The target is an HTH hxlR-type domain-containing protein.

Target sequence: MEECDIQTKQYNVPVEATLEVIGGKWKVVILCLLKEGTKRFGELHRYMPSASKKMLTQQLRELEEDGLVNRSVYHQVPLKVEYSLTEQGESLRTILNLMCEWGEARIHK

Starting antibody Fv, numbered sequentially along each chain: VH: EVQLVESGGGLVQPGGSLRLSCAASGFTFSKYIMNWVRQAPGKGLEWVSWIFPDSPEAYYADSVKGRFTISRDNAKNSLSLQMNSLRDEDTAVYYCARLIGDGPSNYMDVWGQGTTVTVSS VL: DIQMTQSPSSVSASVGDRVTITCRASQGIDDDVAWYQQKPGKAPKFLIYAASILQSGVPSRFSGSGSGTDFTLTISSLQPEDFATYYCLQALTAPATFGGGTKVEIK

Every structure and outcome here is a model's prediction, not an experimental measurement.

Heavy-chain F52L, in CDR-H2, weakens predicted binding to the target. The phenylalanine rests against target Y74, H75 and L79, a surface that leucine may cover less well. The mutant has no reliable pose to confirm this.

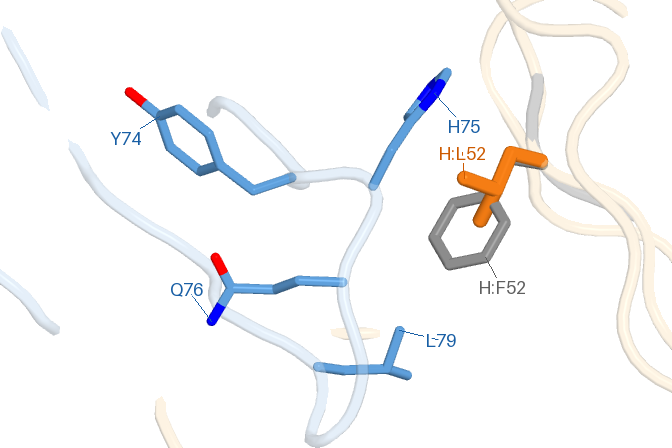
Heavy-chain F52L is overlaid on the parent pose, with the old side chain gray, the new one orange and target Y74, H75, Q76 and L79 blue. Throughout, dashed lines are the polar contacts of just the one model drawn; some don't hold up in repeat predictions, and the text doesn't count them.

The computed outcome of light-chain L54Y, A91L, T93Y and A94Y is a large loss of binding. In the parent sequence, CDR-L3 T93 and A94 lie against target P78 and V77, while the other two positions only graze the target. Added bulk may crowd the interface, but the mutant's placement is uncertain and no single substitution can be blamed.

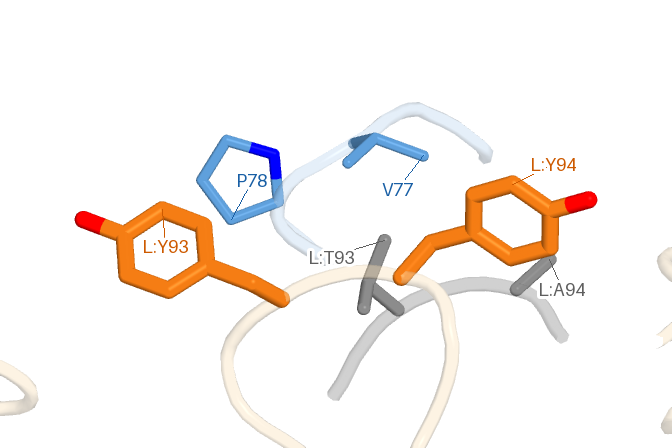
Light-chain T93Y and A94Y appear with target V77 and P78.

The modelled interaction suffers badly with heavy-chain W50L. This CDR-H2 tryptophan meets target L79, and without it no dependable pose emerges. Its broad ring probably offers support that the smaller leucine cannot.

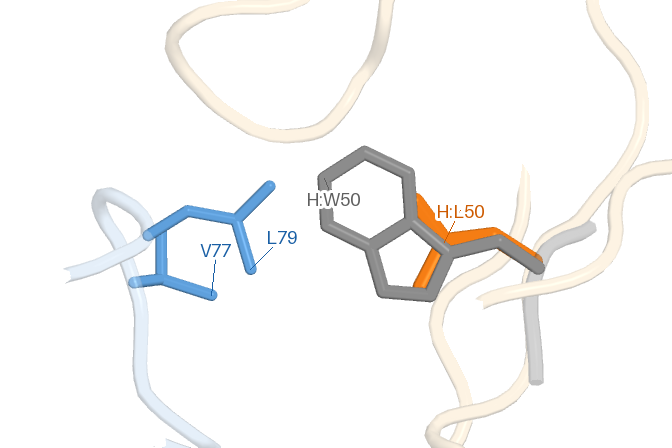
Heavy-chain W50L appears with target V77 and L79.

For heavy-chain G101V, the predicted verdict is strongly beneficial. This CDR-H3 position keeps its backbone hydrogen bond to target R71 and now packs against target V73 and L79, plausibly filling a hydrophobic gap left by glycine. Heavy-chain I33 and P53 also gain contact with target H75, and heavy-chain F52 with target Q76, although heavy-chain N106 loses its packing on target L79. This mutant becomes the parent sequence.

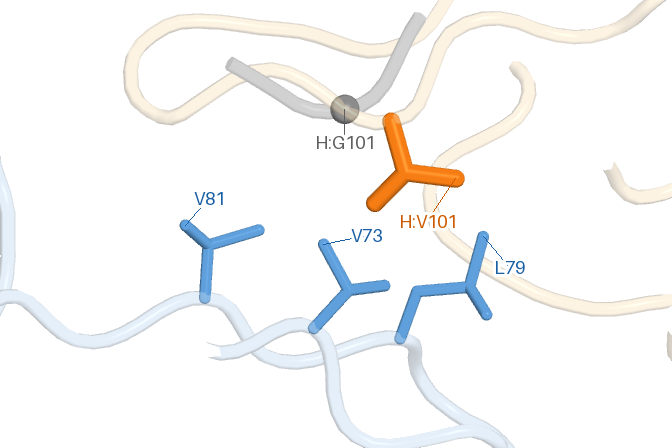
Heavy-chain G101V appears with target V73, L79 and V81.

Heavy-chain V101L with light-chain D31A greatly weakens predicted binding. Leucine reaches target V81, but the hydrogen bond to target R71 and the recently gained H75 and Q76 contacts disappear. In CDR-L1, alanine removes a salt bridge to target K53. Either substitution could account for the decline.

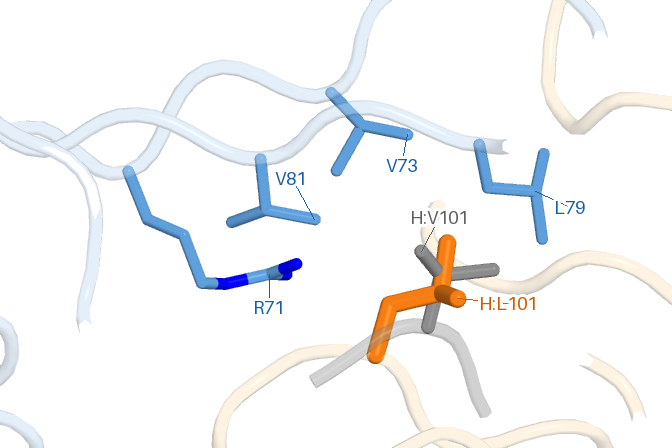
Heavy-chain V101L appears with target R71, V73, L79 and V81.

The expected outcome of light-chain T93I is a large loss of binding. Isoleucine retains contact with target P78 and adds V77, while heavy-chain E57 gains a hydrogen bond to target H75. However, heavy-chain I33 and P53 lose target H75, and heavy-chain F52 loses target Q76. Extra bulk on one side of this target loop may disturb its fit on the other.

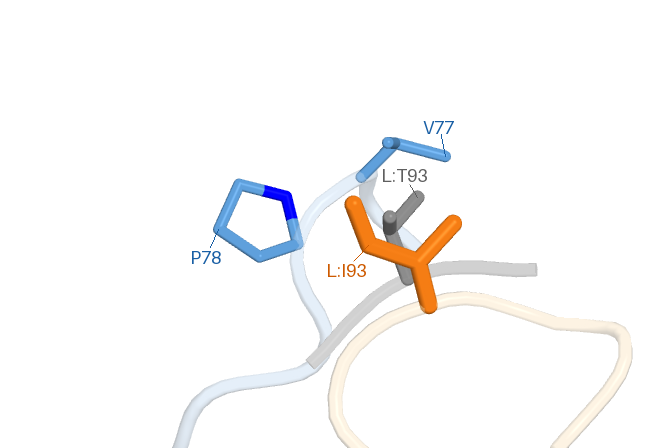
Light-chain T93I appears with target V77 and P78.

With heavy-chain W50S, L99Y, D102P and P104E, the modelled interaction suffers severely. These substitutions remove the ring beside target L79, the acid paired with target R61 and the proline against target F41. The mutant cannot be placed with confidence, and their separate costs are unknown.

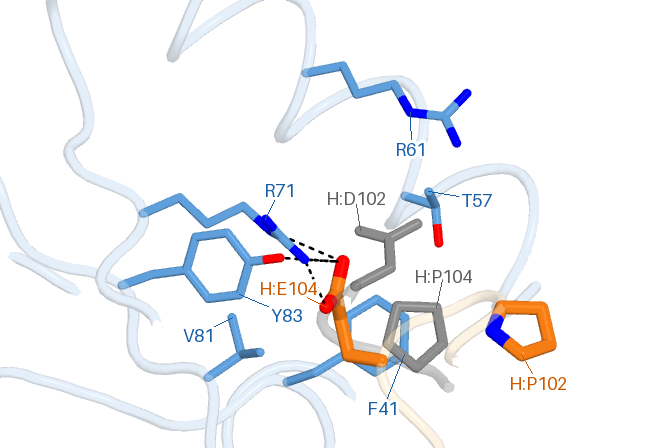
Heavy-chain P104E and D102P appear with target F41, R61, R71 and Y83.

Heavy-chain L99T with light-chain T93S is predicted to be detrimental. The former gives up a marginal contact with target L79, and the latter turns packing on target P78 into a glancing touch. Light-chain A50 also loses its backbone hydrogen bond to target K53. The smaller side chains may loosen the fit, even though heavy-chain N106 regains target L79.

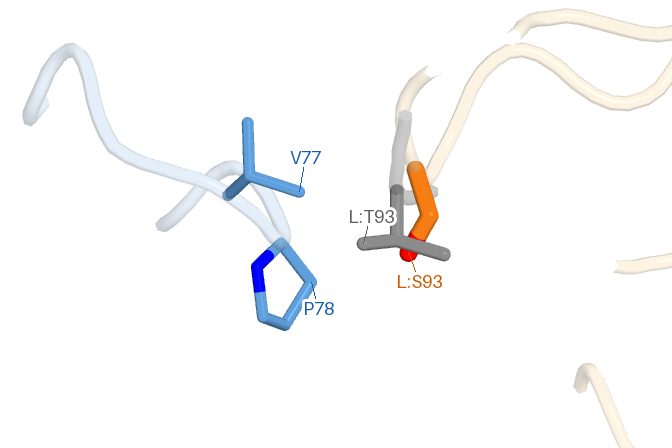
Light-chain T93S appears with target V77 and P78.

Heavy-chain F52L with light-chain L92D weakens computed binding. The new leucine keeps target H75 but misses Q76 and L79. The aspartate preserves the backbone hydrogen bond to target L79 but gives up P78, and light-chain A94 loses target V77. Reduced nonpolar coverage of the loop is a likely cause.

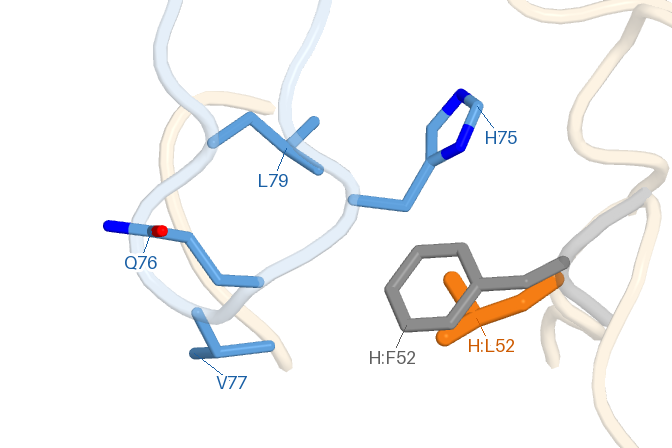
Heavy-chain F52L appears with target H75, Q76, V77 and L79.

The predicted outcome of light-chain T93S and A94Y is a loss of binding. Both new residues contact target V77, with serine abandoning target P78. Heavy-chain E57 and N106 gain hydrogen bonds to target H75 and L79, respectively, but these apparently fail to compensate, and the H75 and Q76 packing that came with heavy-chain G101V is also lost.

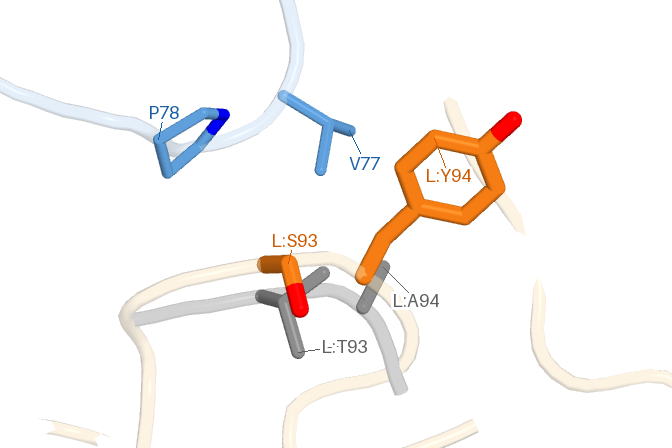
Light-chain T93S and A94Y appear with target V77 and P78.

Light-chain D32N with S52D strengthens predicted binding. In CDR-L2, aspartate replaces serine's hydrogen bond to target K53 with a salt bridge, while light-chain position 32 makes no lasting contact in either form. Charge pairing is the likelier explanation, though neither substitution is tested alone. Both enter the parent sequence.

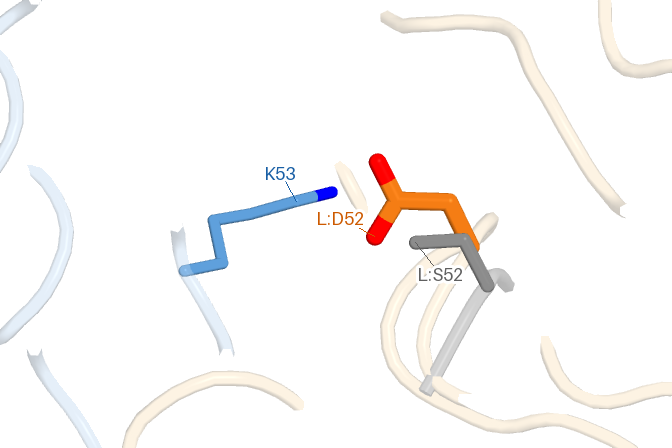
Light-chain S52D appears with target K53.

The modelled interaction suffers greatly with light-chain Y49Q, I53E, L92I and A94L. Glutamate adds a hydrogen bond to the backbone of target K54, and the new leucine still meets target V77. However, framework position 49 loses its faint contact with target T57 and R61, and isoleucine at 92 leaves target P78. Heavy-chain packing on target H75 and Q76 also thins, suggesting a poorly seated loop.

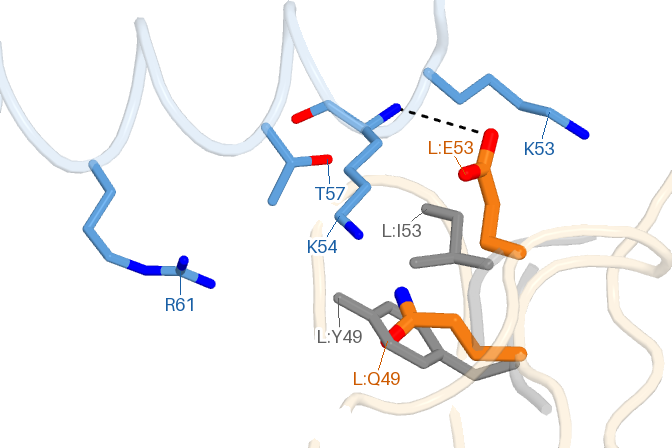
Light-chain I53E and Y49Q appear with target K53, K54, T57 and R61.

For heavy-chain W50I and L99T, the computed verdict is strongly detrimental. Both original residues border target L79, the leucine only loosely, and the mutant yields no trustworthy pose. Together with heavy-chain W50L, this suggests that an aliphatic side chain cannot stand in for the tryptophan.

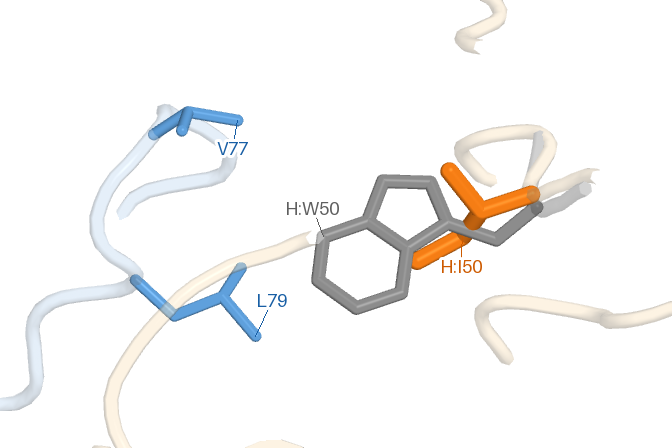
Heavy-chain W50I is overlaid on the parent pose beside target V77 and L79.

Heavy-chain P53E and D102I with light-chain Y49T and A91E sharply weaken predicted binding. Isoleucine trades the salt bridge with target R61 for contact with target T57, and light-chain E91 puts a charge near the hydrophobic target L79. Both changes are plausibly costly. Heavy-chain E53 hydrogen-bonds to target H75, but packing there and on Q76 recedes.

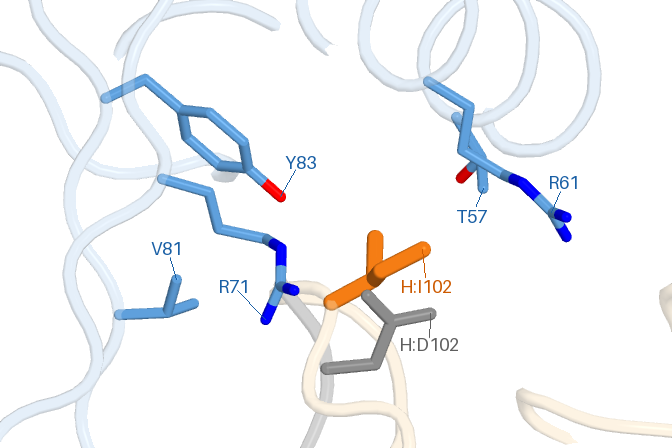
Heavy-chain D102I appears with target T57, R61 and R71.

The expected outcome of heavy-chain I33V, S55T, S105G and M108F is a gain in binding. In CDR-H1, valine merely brushes target H75, where isoleucine packs against both H75 and L79. The other positions have no consistent target contact before or after, so the contacts do not explain the gain. All four substitutions join the parent sequence.

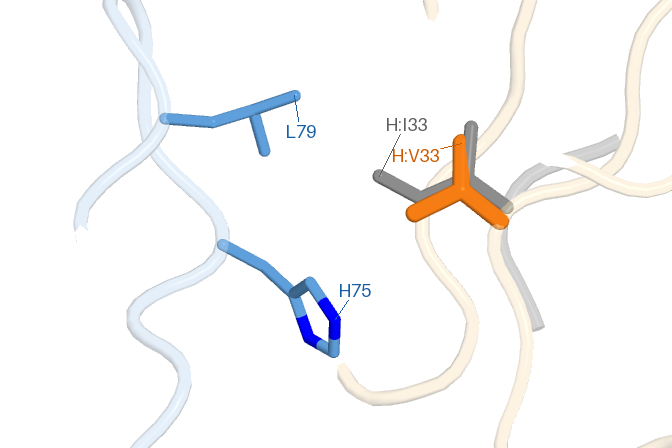
Heavy-chain I33V appears with target H75 and L79.

With heavy-chain F52N and N106Y plus light-chain L92N and A94S, the modelled interaction is essentially unaffected. Heavy-chain N52 loses target Q76 and L79 but hydrogen-bonds to the H75 backbone, while the new tyrosine packs against target L79 and bonds to its backbone. These additions may offset the loss of light-chain position 92's contact with target P78 and heavy-chain V101's bond to target R71. The parent sequence is retained.

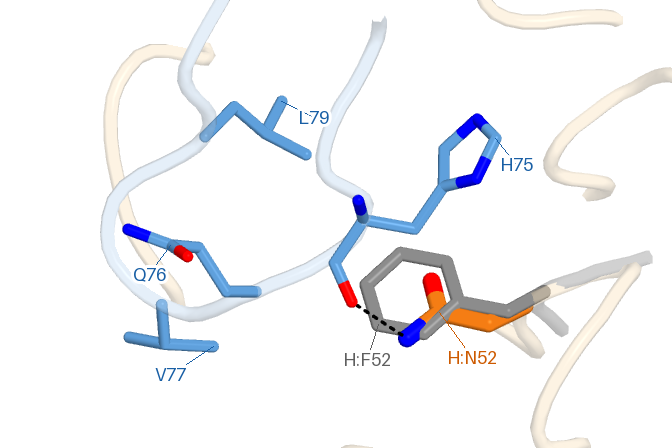
Heavy-chain F52N appears with target H75, Q76, V77 and L79.

Heavy-chain F52S with P53T greatly weakens predicted binding. Serine scarcely reaches target H75 and leaves Q76 and L79. Threonine gains a hydrogen bond to target H75, but heavy-chain D54 loses its own, and light-chain A94 loses target V77. Here little seems to make up for the missing ring.

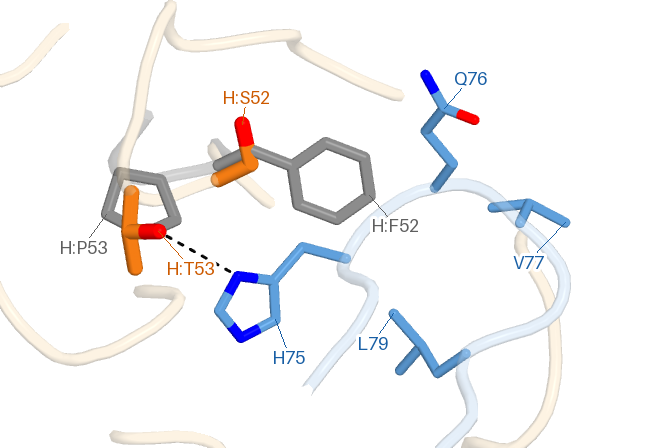
Heavy-chain F52S and P53T appear with target H75, Q76, V77 and L79.

The best design of the series carries heavy-chain I33V, S55T, G101V, S105G and M108F with light-chain D32N and S52D. Its interface is confidently modelled, and its predicted binding is far better than that of the starting design.

Final sequence: VH: EVQLVESGGGLVQPGGSLRLSCAASGFTFSKYVMNWVRQAPGKGLEWVSWIFPDTPEAYYADSVKGRFTISRDNAKNSLSLQMNSLRDEDTAVYYCARLIVDGPGNYFDVWGQGTTVTVSS VL: DIQMTQSPSSVSASVGDRVTITCRASQGIDDNVAWYQQKPGKAPKFLIYAADILQSGVPSRFSGSGSGTDFTLTISSLQPEDFATYYCLQALTAPATFGGGTKVEIK

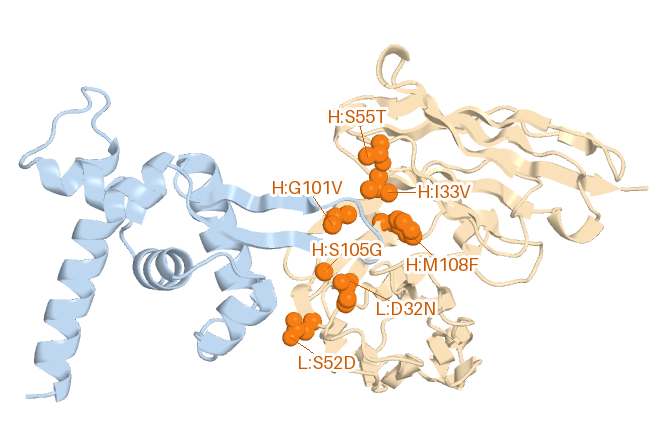
The whole final complex shows the target in pale blue, the binder in pale orange and the side chains that differ from the start as orange spheres.

The predictions favor a close, largely hydrophobic fit around the target loop from H75 to L79. On the heavy chain, that means tryptophan at 50, phenylalanine at 52 and valine at 101 converging on target L79, with heavy-chain P53 and D54 against target H75. The valine is the only substitution whose benefit is seen in isolation. On the light chain, L92, T93 and a small residue at 94 suit target V77 and P78.

Beyond the loop, the predictions favor acids facing the target's basic residues: heavy-chain D102 for target R61 and R71, and light-chain D31 and D52 for target K53. They argue against replacing heavy-chain W50, shrinking heavy-chain F52 without compensating contacts, removing the salt bridges or adding bulk to CDR-L3. An extra hydrogen bond or local contact is not expected to help when it comes at the cost of heavy-chain packing on target H75 and Q76.